# Mutations in a minibinder against an HTH iclR-type domain-containing protein

Target, an HTH iclR-type domain-containing protein from Alphaproteobacteria: MFWRALEQLHHWERENLPGADTAVGNEVLVWLLKSKSRPRPLKDLYRSSRFSEPTIRNCLKEFATLGFASIVSNGHDMRSRFALATPKLEVTVAEYRQRFQQVAELARAEAATRPSTSLPPQNSDVPGG

Starting 63-residue minibinder: FGLTEEEFERRLPALPEDQRREVEQALANLKRALIALGGDESLIDVIRAFPRVREAVRRYVAQ

The two are predicted to dock like this:
């Protein structure tokens, strides 16, 4: 049950959040979610990331093409660019959260129905000797 | 991932110990994050933990 739910979630992720299943895509997704109510400069992402700036930019371009991210600049300083989560990403992530909550419930239910009791074997055929 | 639950449960214990521990740790981290999932901030922990499971399984179990 738990494994099957993870498989279904993986398939949903590939169809609904393409690219997020990569290491760089996952990092960009997390960054966008942390910035959703307050834009942060992209230079902060480049500085904190293990990935190169071109790699991150390509990932952001893909998310923008899919409608998940909006790349904006201060009109006076093109070096200060921001990435914002779009409403489409917010809706998609809300569904992602619900699916994770369902998986969490399955994990708890599975643990409750399969408690493992480790009892040492009582293999004592040595009489008081 | 391309594995049934039965295939996963069969293959996992057959791995070399260090690879098995890596997969088990990734799963334990994901389960811990899932159990803690209740607020918006905890969602990020789950989102970060899920690909670690996928990568460990793909690397060692589903090969």
């Amino acid at each position: 049950m738990f494994w099957r739910a993870l498989e279904q979630l993986h398939h949903w992720e590939r169809e609904n959040l393409p690219g997020a299943d990569t290491a760089v895509g996952n990092e960009v997704l997390v960054w966008l979610l942390k910035s959703k109510s307050r834009p942060r400069p992209l230079k902060d992402l480049y500085r904190s990331s293990r990935f190169s700036e071109p790699t991150i930019r390509n990932c952001l371009k893909e998310f923008a093409t899919l409608g998940f991210a909006s790349i904006v600049s201060n009109g006076h300083d093109m070096r200060s660019r921001f990435a914002l989560a779009t409403p489409k990403l917010e809706v998609t992530v809300a569904e992602y959260r619900q699916r994770f909550q369902q998986v969490a419930e399955l994990a708890r239910a599975e643990a409750a129905t399969r408690p493992s009791t480790s009892l040492p074997p009582q293999n004592s055929d040595v009489p008081g000797g | 991932f391309g594995l049934t639950e039965e295939e996963f449960e069969r293959r996992l214990p057959a791995l070399p110990e260090d690879q098995r521990r890596e997969v088990e740790q990734a799963l334990a981290n994901l389960k811990r994050a899932l159990i803690a999932l209740g607020g918006d901030e905890s969602l990020i922990d789950v989102i970060r933990a899920f690909p670690r499971v996928r990568e460990a399984v793909r690397r060692y179990v589903a090969q």

The site is mostly helical. The target presents hydrophobic Phe2, Trp3, Leu6 and Phe100 alongside charged Glu7, Glu13, Asp21 and Arg97. The binder's N-terminal loop and helix 1 lie by target Trp3, while helices 2 and 3 meet over target Phe100. All structures and binding effects here are computed rather than measured, and may be mistaken.

## 1. G2R

G2R ranks far lower than the starting design. Binder Gly2, in the N-terminal loop, hydrogen-bonds through its backbone to target Glu7. The mutant cannot be placed reliably, so contacts offer no explanation.

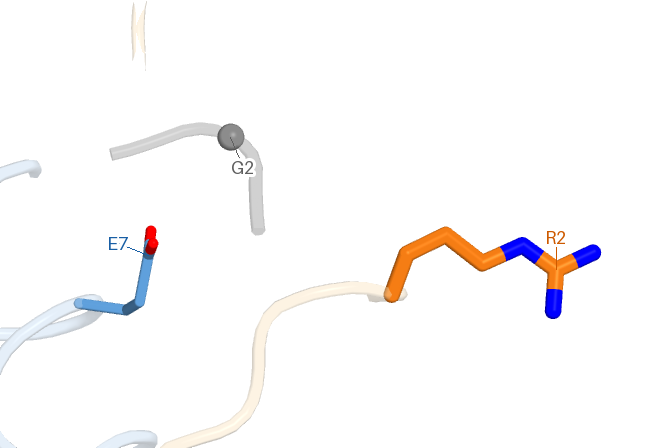
G2R overlaid on the earlier pose near target Glu7, with the old residue gray, the new orange and the target blue. These views use one predicted model apiece and draw its polar contacts as dashes; the text goes by what most predictions agree on, which may be fewer bonds.

## 2. L3M

L3M leaves predicted binding about the same, and leucine stays. This loop position keeps its backbone hydrogen bond to target Trp3 but loses the one to Glu7. A new salt bridge from binder Asp40 to target Lys36 may compensate.

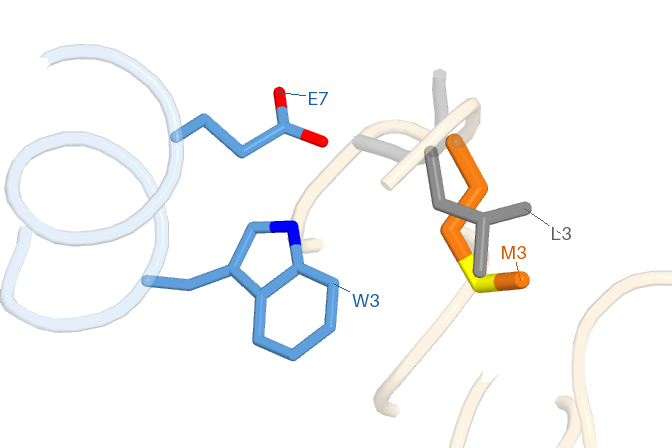
L3M beside target Trp3 and Glu7.

## 3. F1M/R54Y

F1M/R54Y is predicted to strengthen binding greatly and becomes the running best. On helix 3, Arg54's salt bridge to target Glu13 gives way to Tyr54 packing against target Trp3, Leu6, Glu7 and His10, with hydrogen bonds to Leu6 and Glu7. Binder Phe1 previously covers those four residues, whereas Met1 makes a backbone hydrogen bond to Glu7. A helix may hold a ring there more firmly than a chain end, though neither mutation is tested alone.

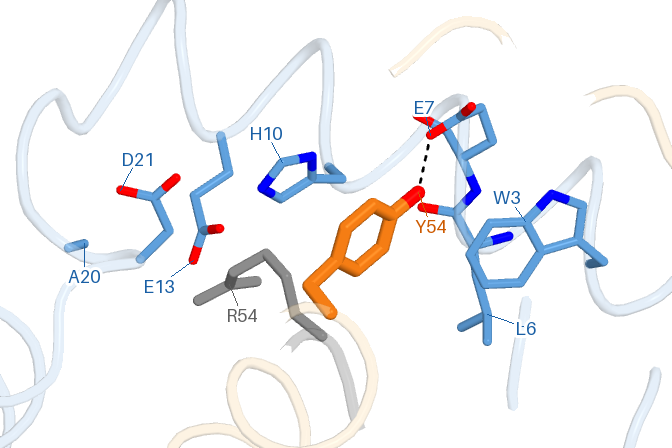
R54Y among target Trp3, Leu6, Glu7, His10 and Glu13.

## 4. P51L

With P51L, the modelled interaction gets stronger, and the mutation is kept. Binder Pro51 touches target Asn26; leucine also reaches Asp21 and Thr22. Wider packing and a residue better suited to helix 3 probably outweigh the contacts that binder Glu5 and Tyr54 lose.

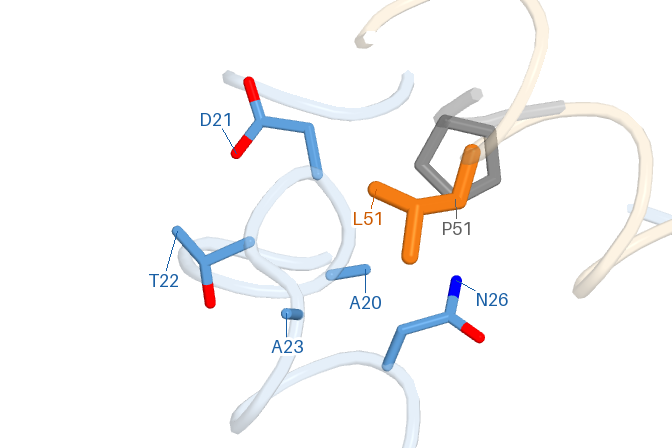
P51L near target Asp21, Thr22 and Asn26.

## 5. K31R/L34P

K31R/L34P ranks far below the running best. On helix 2, Lys31 and Leu34 both rest against target Phe2, and Leu34 also meets Phe100 and Ala104. No dependable pose emerges for the mutant; proline may disrupt the helix, but the two effects cannot be separated.

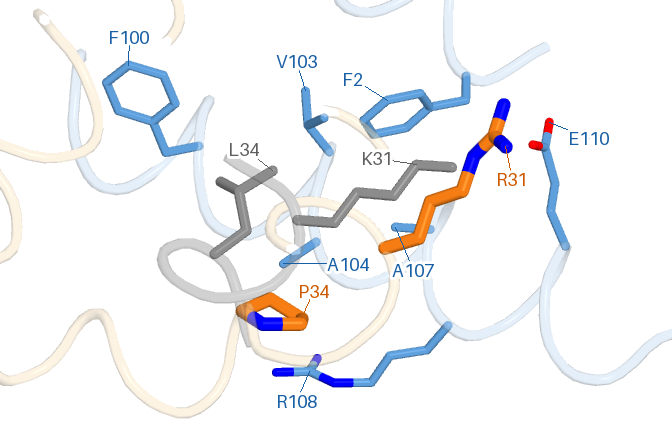
K31R/L34P overlaid on the earlier pose by target Phe2, Phe100 and Ala104.

## 6. I47F

I47F is predicted to weaken binding. This helix 3 position retains its backbone hydrogen bond to target Asn26 and its contact with Tyr96, but exchanges Leu29 for Leu33 and Phe100. A branched aliphatic side chain may fit this hollow better than a rigid ring.

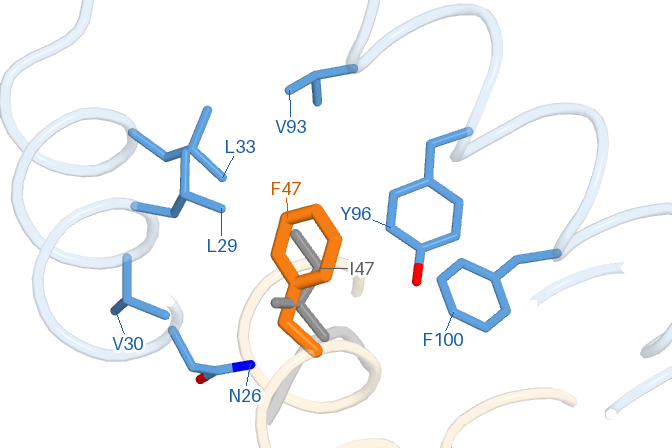
I47F among target Leu29, Leu33, Tyr96 and Phe100.

## 7. T4S

T4S makes essentially no difference to the ranking and is not kept. Both loop residues only graze target Trp3, so threonine's extra methyl group seems dispensable.

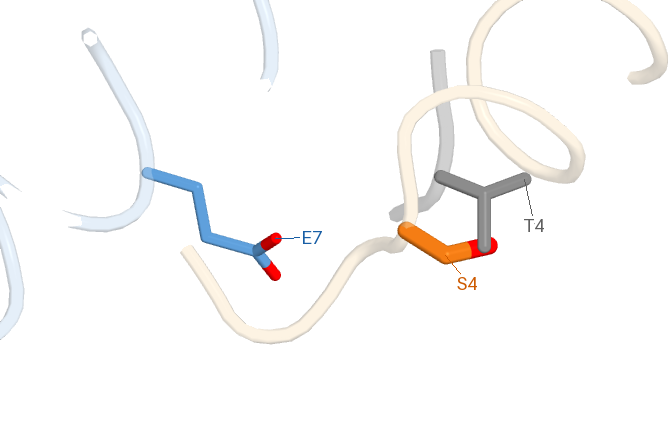
T4S near target Glu7.

## 8. L30F/F50K

L30F/F50K ranks higher, and both mutations join the running best. On helix 2, Leu30 touches only target Leu6, while Phe30 adds aromatic neighbours Phe2 and Phe100. On helix 3, position 50 gives up packing against target Leu6, Leu9 and His10, but lysine forms a salt bridge with Glu13 and hydrogen bonds to Tyr96 and the Ala20 backbone. Its hydrocarbon stem and charged tip plausibly suit this partly polar surface. Either mutation, or both, could supply the gain.

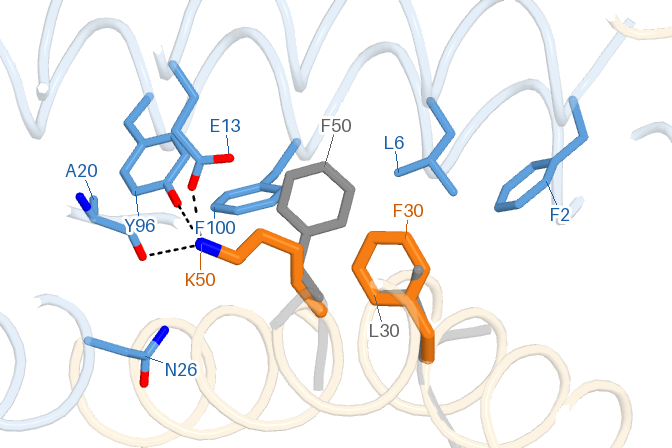
L30F/F50K with target Phe2, Leu6, Glu13, Tyr96 and Phe100.

## 9. E5M/F8Y

The modelled interaction gets weaker with E5M/F8Y. Both helix 1 positions still contact target Trp3, but Met5 lacks Glu5's hydrogen bond to the backbone of target Met1. The binder's own Met1 also loses contacts, suggesting a looser N-terminus.

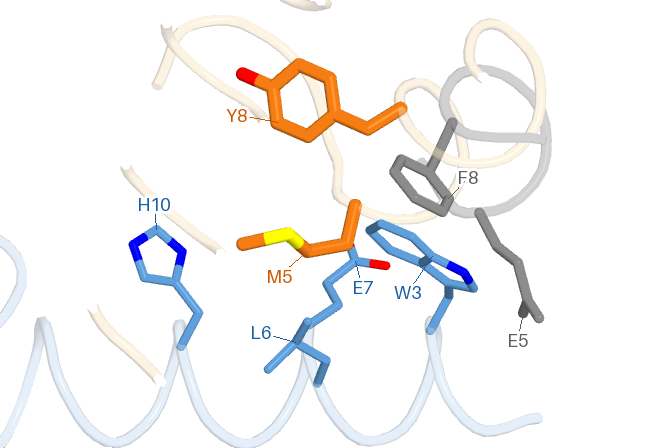
E5M/F8Y by target Trp3 and Glu7, with the old binder overlaid on the new pose.

## 10. E5L/R58N

E5L/R58N is predicted to weaken binding sharply. Binder Leu5 packs more widely than glutamate but cannot make its hydrogen bond to target Met1. On helix 3, Arg58's salt bridge and hydrogen bond to target Asp21 disappear, and asparagine finds no lasting partner. Extra packing apparently cannot replace these polar links.

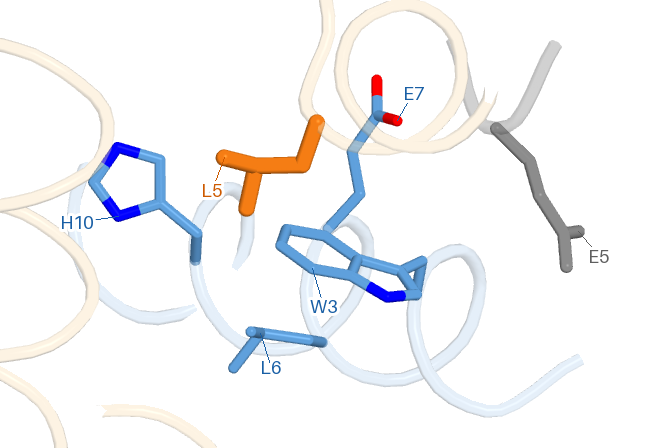
E5L by target Trp3, Leu6 and Glu7, with the old binder overlaid on the new pose.

## 11. F8W/E55N

F8W/E55N ranks lower. Binder Trp8 adds contact with target Leu6 and a hydrogen bond to Glu7, yet binder Met1 and Leu3 let go of target Trp3, perhaps crowded out by the larger ring. Position 55, on helix 3, goes from marginal contact to nothing steady.

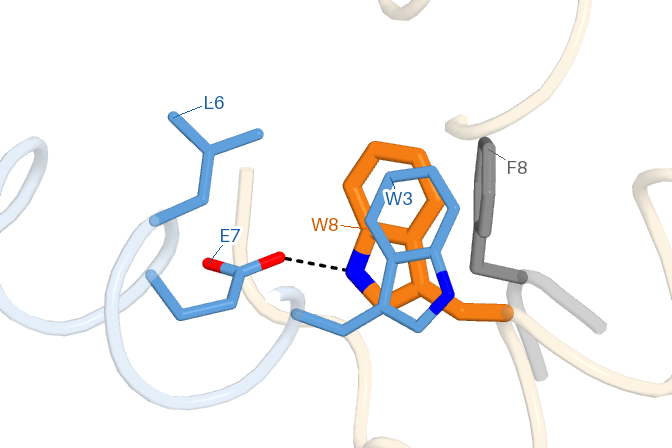
F8W beside target Trp3, Leu6 and Glu7.

## 12. L34M/I47W

L34M/I47W makes the modelled interaction much weaker. Binder Met34 keeps leucine's partners. Trp47 gains a hydrogen bond to target Tyr96 but loses Phe100 and the backbone bond to Asn26. Excess bulk would be consistent with I47F, although methionine may also contribute.

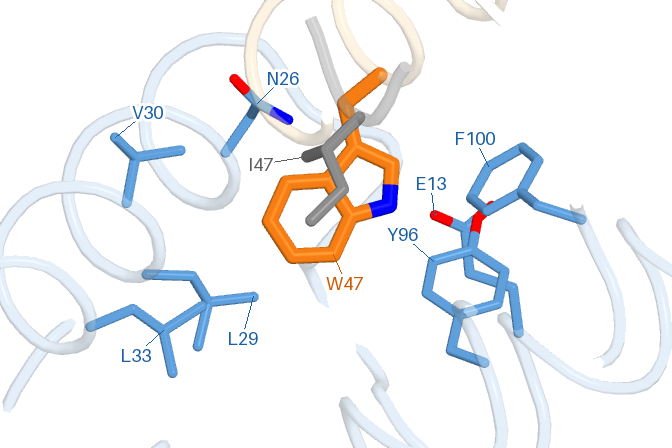
I47W among target Asn26, Leu29, Leu33 and Tyr96.

## 13. L34G

L34G ranks far lower. Binder Leu34 nestles among target Phe2, Phe100, Val103 and Ala104; glycine scarcely reaches this patch, and the binder shifts. The mutation probably both empties a hydrophobic pocket and loosens helix 2.

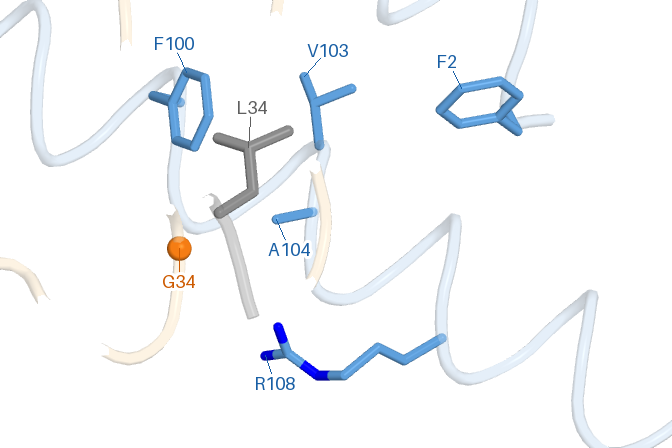
L34G facing target Phe2, Phe100, Val103 and Ala104.

## 14. G2S/L34A

Predicted binding weakens with G2S/L34A. Binder Ala34 retains only target Ala104 from leucine's partners, and Ser2 loses glycine's backbone hydrogen bond to target Glu7. Alanine seems too short, though either loss could matter.

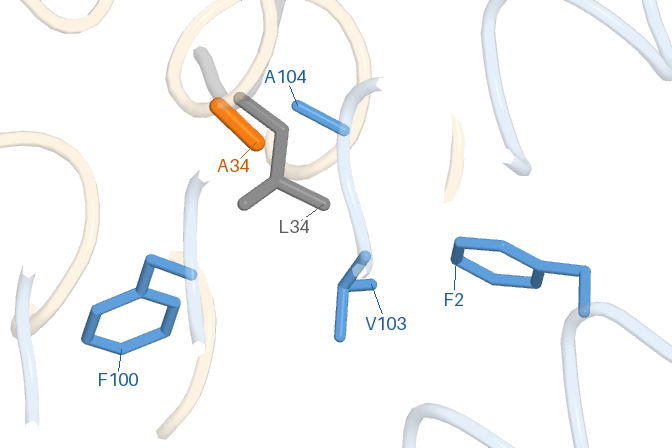
L34A with target Phe2, Phe100, Val103 and Ala104.

## 15. L34F

L34F is predicted to weaken binding greatly. Although larger, binder Phe34 keeps only target Phe100 and Ala104, losing Phe2 and Val103. The pocket appears to need leucine's shape as well as its hydrophobicity.

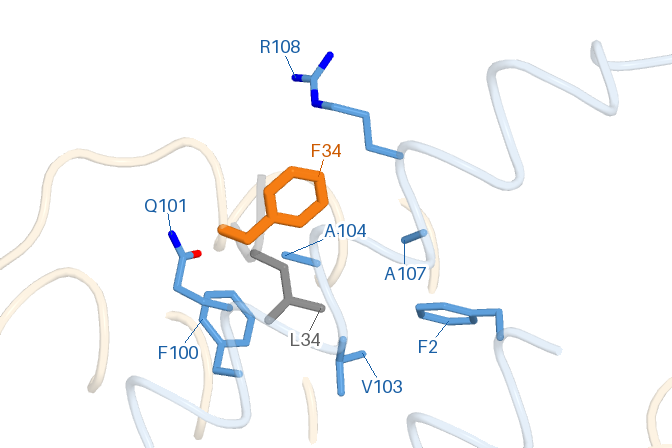
L34F among target Phe2, Phe100, Val103 and Ala104.

## 16. L43P/K50R

The L43P/K50R mutant ranks lower. Binder Pro43 loses leucine's contact with target Arg97 and may strain helix 3. Binder Arg50 preserves lysine's polar links and adds one to target Asn26, but both it and binder Phe30 lose target Phe100. Poorer packing may outweigh the added bond.

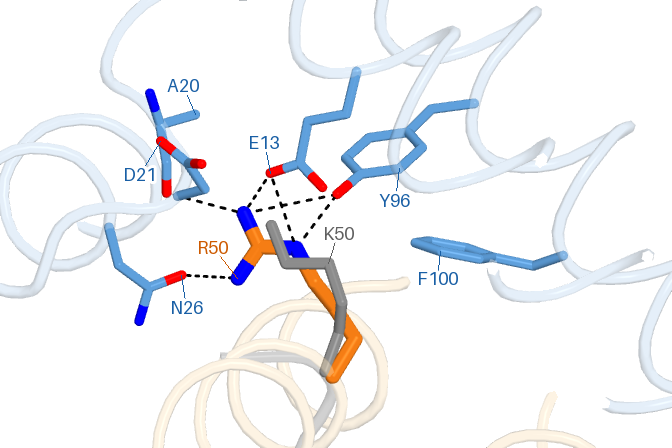
K50R near target Glu13, Asn26, Tyr96 and Phe100.

## 17. F8Y/D40F

F8Y/D40F ranks about level with the running best and is not adopted. Binder Tyr8 adds a hydrogen bond to target Glu7 as the N-terminal loop sheds contacts. On helix 3, position 40 trades its salt bridge with target Arg97 for packing against Leu33 and Lys34. Gains and losses may cancel.

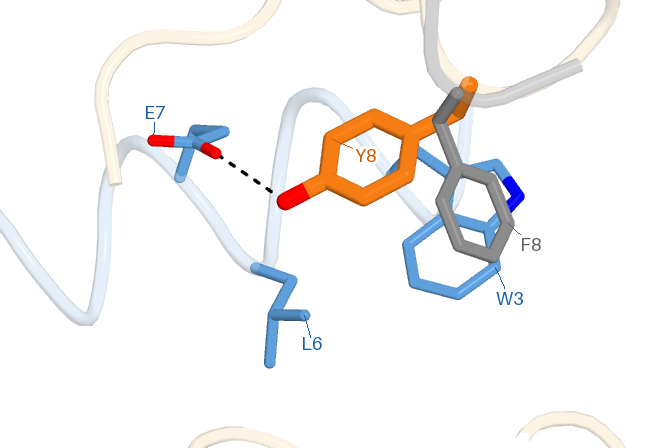
F8Y beside target Trp3, Leu6 and Glu7.

## 18. E5K/V46A

With E5K/V46A, the modelled interaction gets far weaker. Binder Lys5 reverses the charge and loses the hydrogen bond to target Met1. Ala46, on helix 3, still meets target Phe100 but offers less surface than valine, and binder Lys31 loses its salt bridge to target Glu110. Either mutation could be responsible.

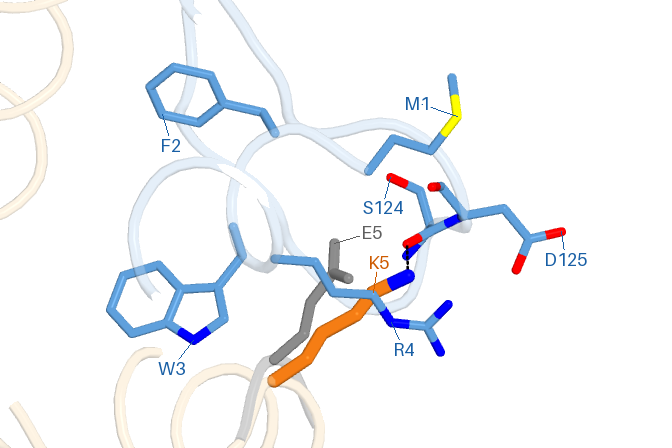
E5K near target Met1, Phe2, Trp3 and Arg4.

## The best design and what the target favors

The overall best carries F1M/L30F/F50K/P51L/R54Y and ranks far higher than the start: MGLTEEEFERRLPALPEDQRREVEQALANFKRALIALGGDESLIDVIRAKLRVYEAVRRYVAQ

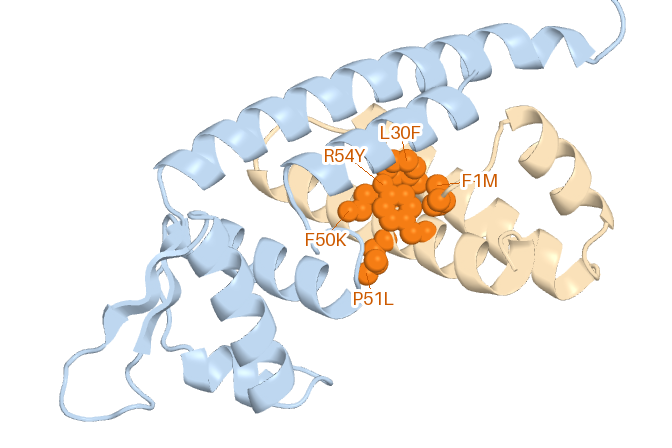
The final complex, with the target pale blue, the binder pale orange and mutated side chains as orange spheres.

The predictions favor closely fitted hydrophobic side chains around target Phe2 and Phe100, supplied by binder Phe30, Leu34, Leu43, Val46 and Ile47. Single mutations give the clearest support for leucine at binder positions 34 and 51 and isoleucine at 47.

Polar preferences rest on paired mutations and are less certain. They favor binder Lys50 and Tyr54 (introduced with Met1), both finally engaging target Glu13, along with Arg58 against target Asp21 and Glu5 bonded to the target's N-terminal backbone. Near target Trp3 and Glu7, they support retaining binder Gly2 and a ring no larger than tyrosine at position 8.

The predictions disfavor shrinking binder position 34, placing aromatic rings at 34 or 47, putting proline in the contacting helices, and giving up Glu5's hydrogen bond.